The binder covers a largely helical surface on a phasin family protein from an Anaerolineae bacterium, where acidic side chains and lysines surround a few nonpolar ones. It is an antibody Fv, numbered sequentially along each chain. All structures and binding effects here are predicted by computation, not measured in a laboratory.

Target: MNAFNRYVEVGQAWFDTQVKVGQSWFESLKAVEFTNLAPMWDKTIDAYQASLQSTLDAEVAGTKIWFEEVYAVENLPQPAVDVVKQMQAATEKVTETQQTFADNWVTLLRKVDLKELPLAGIELELPKKAAPKAAKKAA

Starting design: VH: EVQLQQSGAELVKPGASVKLSCKASGYTFTDYAMHWVKQRPGRGLEWIGRISPETGFIKYNLKFKSKATLTVDKPSSTAYMQLSSLTSEDSAVYYCARLPSYFHYDGGYWGQGTTLTVSS VL: QAVVTQESALTTSPGETVTLTCRSSTGSVAAYADVNWVQEKPRHLFTGLIGGTSNRLPGVPARFSGSLIGNKAALTITGAQTEDEAIYFCALIRTYTWVFGGGTKLTVL

Predicted complex (target, then binder):
Amino acid sequence: MNAFNRYVEVGQAWFDTQVKVGQSWFESLKAVEFTNLAPMWDKTIDAYQASLQSTLDAEVAGTKIWFEEVYAVENLPQPAVDVVKQMQAATEKVTETQQTFADNWVTLLRKVDLKELPLAGIELELPKKAAPKAAKKAA
Amino acid sequence: EVQLQQSGAELVKPGASVKLSCKASGYTFTDYAMHWVKQRPGRGLEWIGRISPETGFIKYNLKFKSKATLTVDKPSSTAYMQLSSLTSEDSAVYYCARLPSYFHYDGGYWGQGTTLTVSS
Amino acid sequence: QAVVTQESALTTSPGETVTLTCRSSTGSVAAYADVNWVQEKPRHLFTGLIGGTSNRLPGVPARFSGSLIGNKAALTITGAQTEDEAIYFCALIRTYTWVFGGGTKLTVL
């Protein structure tokens, strides 16, 4: 399988995940009772977390493909190989930092108490924009 | 030659805590994450989590997040796993492992395992 | 939440080619899911075989190869030897989280 096909597979998997996440989130909104919004918030954070995680997963997968293609180059001089290894190590540290931030951020978001927010008196944007239109075409 | 030397077998009572160790040699300890894996007879392998010694980044299997605590001591090249509130379900063989990084494939080294028995 | 499924047991003979498979409950082993293969021999002797779905780890005999076949990952042993009798685990990796399969007991008669 050539590298271009591998990149396409990563992009398709990401896109399909966004569609599934959006569909699941919309289905959960149909079950929301007006008098109890706490389950809606948890379901919204579940969708947000799934979307964020799939985006990080796609970034990591694409980066992996790039490094594998670099190492497949014939006659790559050892100094160049050594530099690429350093680039890999640095990239892994960056992605670890991104994952740590994402995990901590989602944890903070789940602690939000909707009853304590001033949004009760503020007009909100409707969730109609939460599902990408391109995602519905894939279904 | 990469070696992961684990601490000896433990026999402990329910409700106690235990701290297992894994001393690494033959490589730069801070360059690779250390993984912990649980094995019970007939249950296969369960991934507990991983820790990056350089950054302190930890990722837990959610099943073990309230059970296990991963730490490292960089000067001694030693990884630790503390298991708390022990029950009979925690009786198993526990391994440390340097597994392949998602970005490169120079892992695959396992410790010899530490047998933990939780008995009243 | 993914369940990783492997054959519980397979039997082969010396010199034969055998293929072990690894499947995810969430569908295809997608392009961004990485697969590792690990061998367990008696007395808890674990050896990594394959990382990155298809990359043979240092010191692993050339008869071991990893691949994707359809929506599954596969470990192929070309020319099985009697010392290959072991339990083989696959692991599905999603970024930093690992899920092991139940293991395949390979018997070489």

The heavy-chain CDR-H3 loop lies between the target's Val60 and Glu92, while CDR-H2 runs from target Lys93 to Asp103. The light-chain loops reach target Ala13, Asp57, Lys64 and the area around Glu96.

## Mutant 1

The substitutions are heavy-chain F103Y/light-chain A31L. Phe103 packs against the target's Val60, Thr63, Thr91, Glu92 and Thr95, while Ala31 grazes Glu9, Val10 and Ala61. The mutant is about level by the score, so the start remains the working design. Tyr103 hydrogen-bonds to target Thr63 and reaches Phe67 but leaves Val60 and Thr95, and Leu31 rests on Glu9, Val10 and Ala13. Gains and losses may cancel.

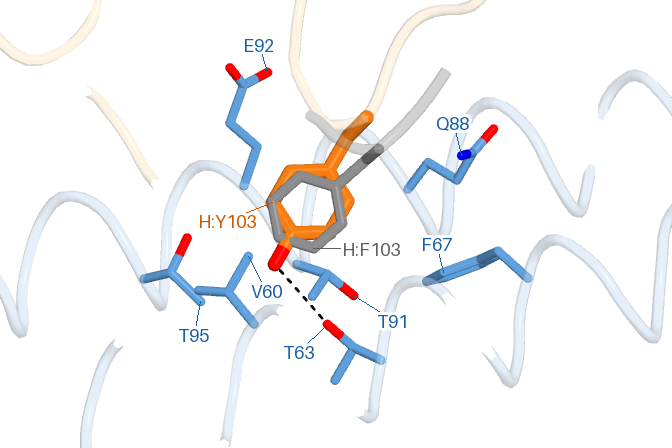
Heavy-chain F103Y near target Thr63, Phe67 and Glu92, with the old side chain gray, the new one orange and target residues blue. Only one of the repeated predictions is pictured each time, with dashes for its possible hydrogen bonds; the text follows the consensus of the predictions, so the two can differ.

## Mutant 2

In heavy-chain K59R/light-chain Y96N, the original lysine forms a salt bridge with target Asp103. The tyrosine packs on target Thr95, Glu96 and Gln99, hydrogen-bonding to Thr95 and nearby backbone. The result is a predicted loss, and the working design stays. No reliable pose emerges. Arginine keeps the charge, so the missing aromatic ring is a plausible, though unisolated, cause.

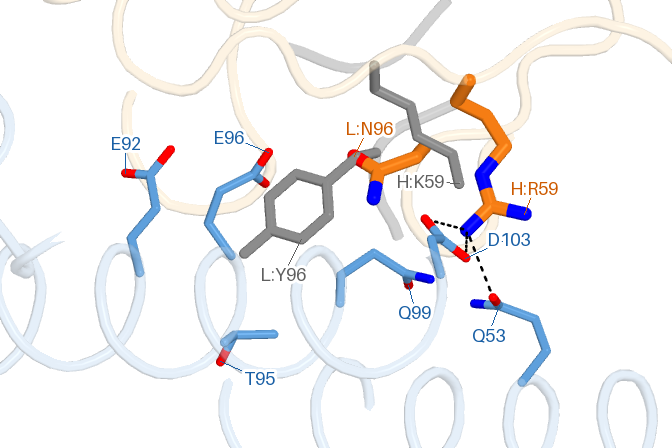
Light-chain Y96N/heavy-chain K59R with target Thr95, Glu96, Gln99 and Asp103.

## Mutant 3

Heavy-chain H104S/Y105R replaces a histidine that brushes target Gln88 and Glu92 and a tyrosine hydrogen-bonded to Glu68. Predicted binding is essentially unchanged, and neither substitution is kept. Ser104 has no steady contact, while Arg105 forms a salt bridge with Glu68, perhaps just exchanging one polar interaction for another.

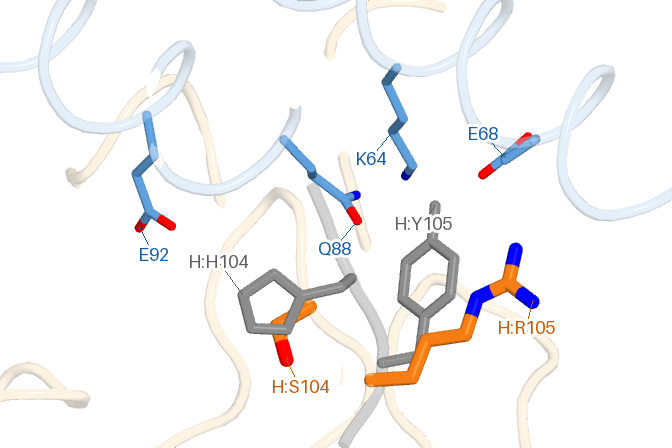
Heavy-chain H104S/Y105R with target Glu68, Gln88 and Glu92.

## Mutant 4

Next comes heavy-chain F57V/light-chain G52V. Phe57 covers target Glu96, Gln99 and Thr100, and Gly52 barely meets Lys64. The modelled interface deteriorates, so both are dropped. Val57 touches target Glu96 and Ala138, and Val52 skims Lys64 and Glu68. The pose shifts, pulling heavy-chain Phe103 from target Val60, Thr63 and Gln88, which may explain the loss.

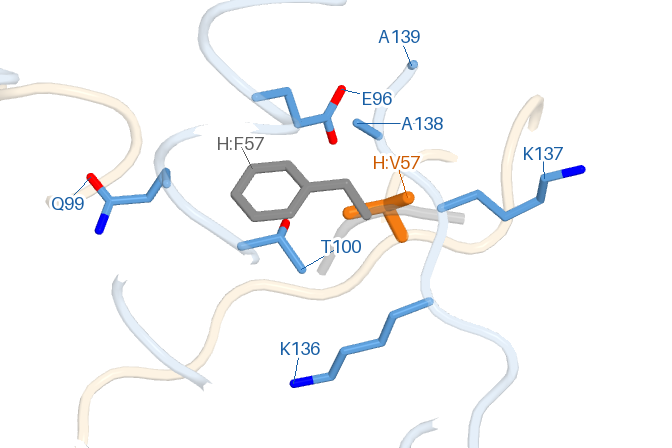
Heavy-chain F57V with target Glu96, Gln99, Thr100 and Ala138.

## Mutant 5

Heavy-chain Y102F/F103Y swaps neighboring rings. Tyr102 lies on target Val60, Ala61 and Lys64, and Phe103 spans Val60 to Thr95. The swap is predicted to stabilize the complex and becomes the working design. Phe102 now covers target Val60 and Thr95, and Tyr103 packs on Thr63, Phe67, Thr91 and Glu92, although light-chain Tyr96 loses two hydrogen bonds. Since F103Y brings no net gain in mutant 1, the rings may cooperate, with Phe102 covering the surface that Tyr103 vacates.

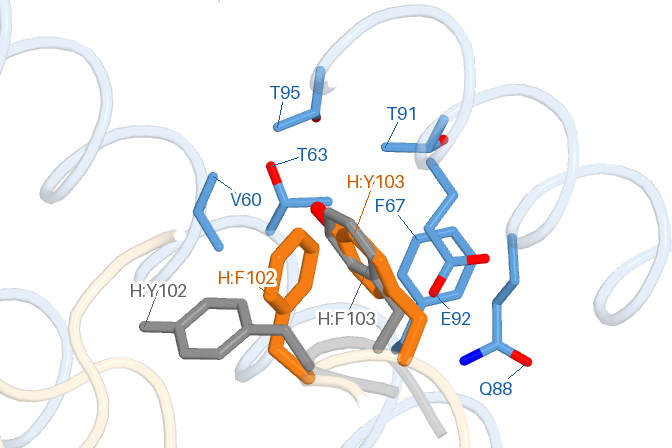
Heavy-chain Y102F/F103Y with target Val60, Thr63, Phe67 and Thr95.

## Mutant 6

Heavy-chain Y103F/light-chain G52Y alters the tyrosine beside target Thr63 and Phe67, and a glycine whose backbone now hydrogen-bonds to Lys64. This mutant is inferior by the score and is discarded. Phe103 retains only target Thr91 and Glu92, and Tyr52 makes glancing contact with Lys64 and Gln88. Lost ring packing or the lost backbone bond could be responsible, even though light-chain Tyr96 recovers its hydrogen bonds.

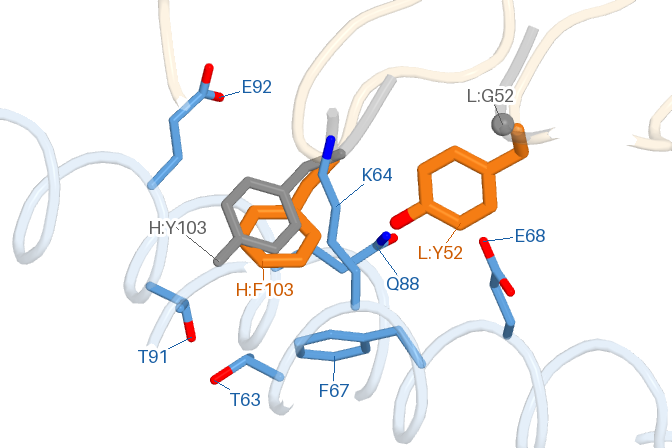
Heavy-chain Y103F/light-chain G52Y with target Thr63, Lys64, Phe67 and Glu92.

## Mutant 7

The pair here is heavy-chain K59S/light-chain T95R. Lys59 pairs with target Asp103. Light-chain Thr95 packs on target Leu56 and Val60 and hydrogen-bonds to Asp57 through both side chain and backbone. The mutant is expected to be a weaker binder and is set aside. Arg95 keeps the packing, forms a salt bridge with Asp57 and reaches Gln99, while Ser59 loses contact. The new bonds apparently fail to offset the lost Asp103 bridge or the threonine's close fit.

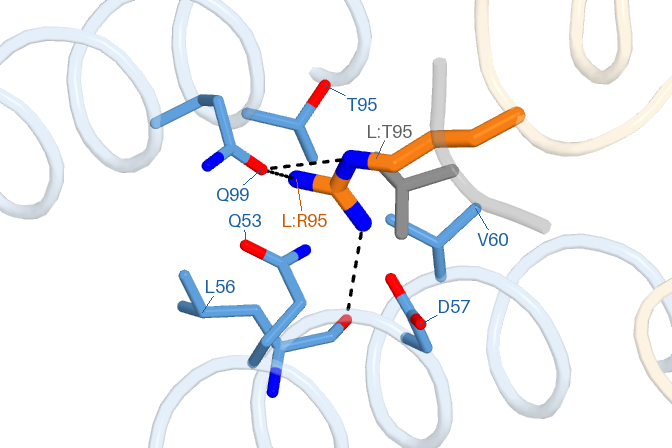
Light-chain T95R with target Leu56, Asp57, Val60 and Gln99.

## Mutant 8

Light-chain A31R/T95L changes the alanine at the edge of target Glu9, Val10, Ala13 and Ala61, together with the threonine bonded to Asp57. A large predicted loss follows, and the working design stands. The pose is too uncertain to read. Leucine lacks a hydroxyl for Asp57, and arginine may be awkward at position 31, but the effects cannot be separated.

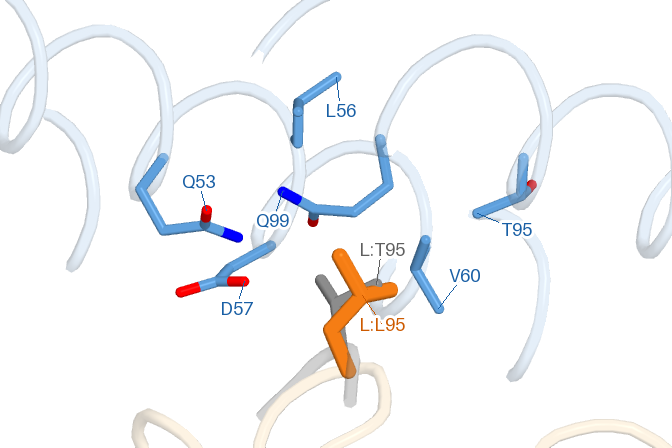
Light-chain T95L with target Leu56, Asp57 and Val60.

## Mutant 9

In heavy-chain E54Q/light-chain G52Y, the original glutamate forms a salt bridge with target Lys93, and the glycine backbone bonds to Lys64. The pair is predicted to destabilize the complex and is not retained. Gln54 has no lasting contact. Tyr52 packs on target Lys64 and Glu68, while light-chain Asp34 loses its packing on Lys64. The ring may crowd that lysine, though the lost charge could also matter.

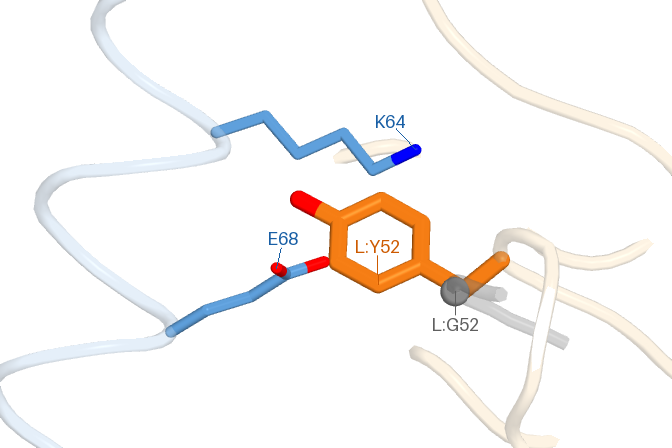
Light-chain G52Y with target Lys64 and Glu68.

## Mutant 10

Heavy-chain Y103R/light-chain Y96R replaces two tyrosines, the first lying on target Thr63, Phe67, Thr91 and Glu92, the second on Thr95, Glu96 and Gln99. The mutant is far inferior by the score, and neither arginine is kept. No dependable pose is found. Despite the nearby glutamates, positive charge seems a poor replacement for ring packing at one or both sites.

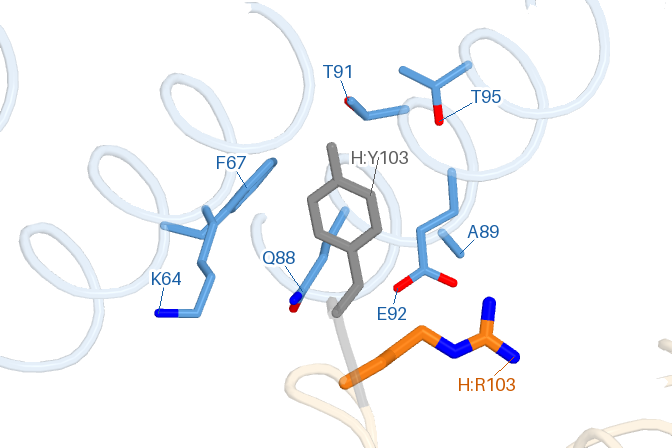
Heavy-chain Y103R with target Phe67, Thr91 and Glu92.

## Mutant 11

Heavy-chain F57S/light-chain T95K removes the ring over target Glu96, Gln99 and Thr100 and the threonine beside Leu56, Asp57 and Val60. The mutant is expected to be a much weaker binder, leaving the working design in place. Its placement is uncertain. Serine offers little packing surface, and flexible lysine may not reproduce threonine's short-range hydrogen bonding.

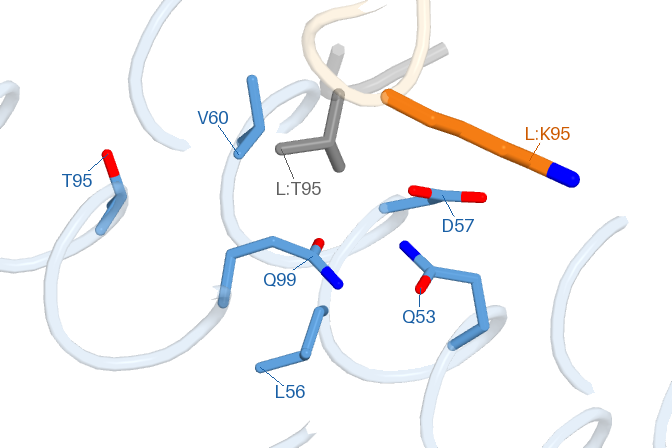
Light-chain T95K with target Leu56, Asp57 and Val60.

## Mutant 12

With heavy-chain S101R/light-chain G52S, the outgoing serine hydrogen-bonds to target Glu92, and the glycine backbone to Lys64. The modelled interface improves, and both substitutions enter the working design. Arg101 only grazes Glu92, while Ser52 hydrogen-bonds to Lys64. Heavy-chain Tyr103 gains packing on Lys64, and heavy-chain Glu54 loses its bridge to target Lys93. Closer packing around Lys64 or added positive charge near an acidic surface might help, but neither substitution is tested alone.

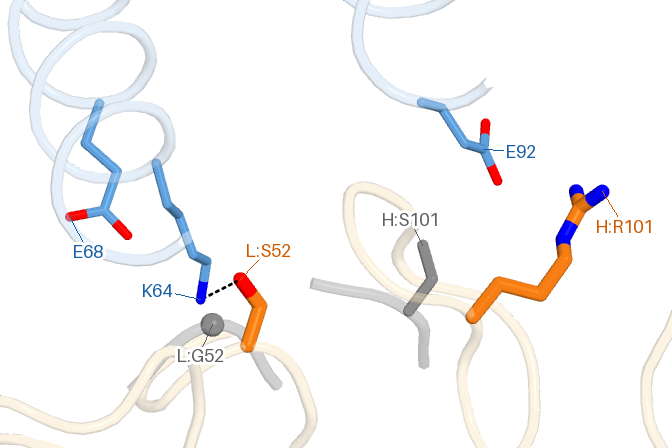
Light-chain G52S/heavy-chain S101R with target Lys64, Glu68 and Glu92.

## Mutant 13

Light-chain A31V/R94Y changes the alanine bordering target Glu9, Val10, Ala13 and Ala61, and an arginine resting on Asp57. The pair is predicted to destabilize the complex greatly and is rejected. Val31 packs on Ala13, while Tyr94 hardly reaches Asp57. These modest changes do not explain so large a loss. Since the larger leucine is tolerated at position 31 in mutant 1, removing the positive charge near Asp57 is the likelier cause.

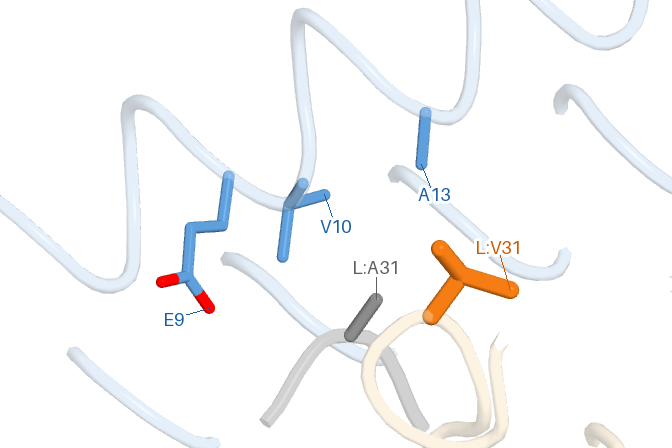
Light-chain A31V with target Glu9, Val10 and Ala13.

## Mutant 14

In heavy-chain F57V/light-chain D34A, the original ring lies on target Gln99 and Thr100, and the aspartate forms a salt bridge with Lys64. Predicted stability hardly moves, so the working design is unchanged. Val57 keeps only Thr100, and Ala34 barely meets Lys64. Salt bridges gained from heavy-chain Glu54 to target Lys93 and from heavy-chain Arg101 to Glu92 may compensate.

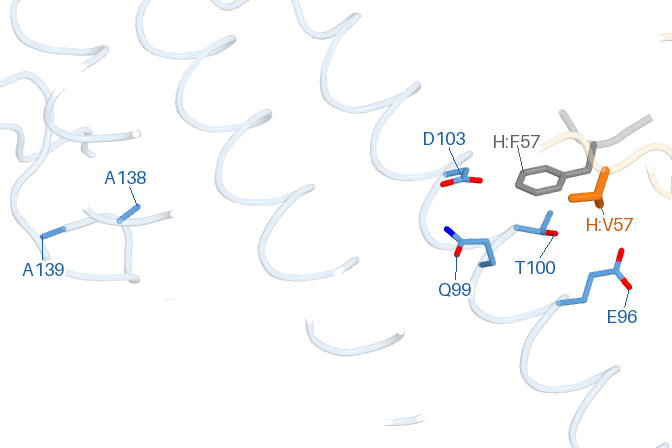
Heavy-chain F57V with target Glu96, Gln99 and Thr100.

## Mutant 15

Heavy-chain G107S/light-chain S52G replaces a glycine with no steady target contact and a serine hydrogen-bonded to target Lys64. The outcome is a predicted gain, and this becomes the working design. Ser107 also stays off the target, Gly52 skims Lys64 and Glu68, and heavy-chain Tyr103 loses its Thr91 packing and its backbone bond to Gln88. The contacts do not account for the gain, though Ser107 might influence the shape of CDR-H3.

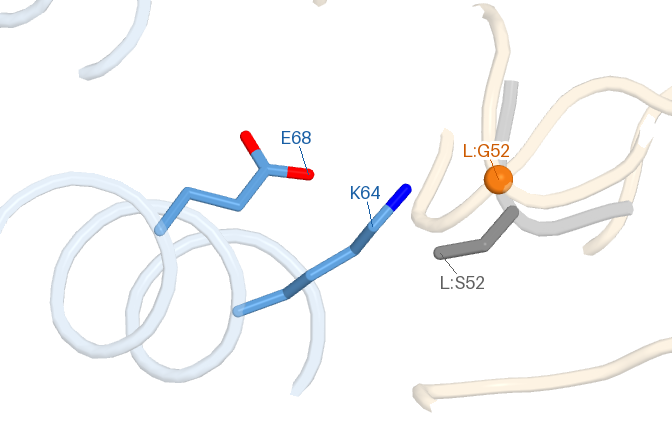
Light-chain S52G with target Lys64 and Glu68.

## What the target wants

Mutant 15 is the best design overall, far superior to the start by the score and with a confidently predicted interface. It carries heavy-chain S101R/Y102F/F103Y/G107S and the original light-chain sequence.

Final design: VH: EVQLQQSGAELVKPGASVKLSCKASGYTFTDYAMHWVKQRPGRGLEWIGRISPETGFIKYNLKFKSKATLTVDKPSSTAYMQLSSLTSEDSAVYYCARLPRFYHYDSGYWGQGTTLTVSS VL: QAVVTQESALTTSPGETVTLTCRSSTGSVAAYADVNWVQEKPRHLFTGLIGGTSNRLPGVPARFSGSLIGNKAALTITGAQTEDEAIYFCALIRTYTWVFGGGTKLTVL

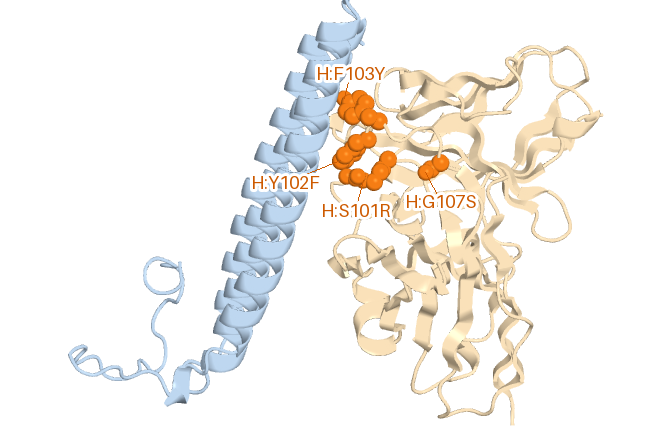
The final complex, with the target pale blue, the binder pale orange and side chains that differ from the start as orange spheres.

Because substitutions come in pairs, lessons about single positions remain inferences. The predictions favor an aromatic core, with heavy-chain Phe102 on target Val60 and Lys64, heavy-chain Tyr103 on Lys64, Phe67 and Gln88, and light-chain Tyr96 on Thr95, Glu96 and Gln99. Heavy-chain Arg101 and Ser107 accompany predicted gains without a clear contact role.

Around that core, they favor a compact hydrogen-bonding threonine at light-chain 95 and arginine at light-chain 94, both facing target Asp57, and lysine at heavy-chain 59 for Asp103. Heavy-chain Phe57 and light-chain Asp34 also contact the target, but appear more replaceable.

The predictions suggest keeping light-chain 52 small, as glycine or serine, and avoiding bulk there beside target Lys64. They also discourage longer side chains at light-chain 95, and trading the core tyrosines for charged or small polar residues, however acidic the surrounding surface looks.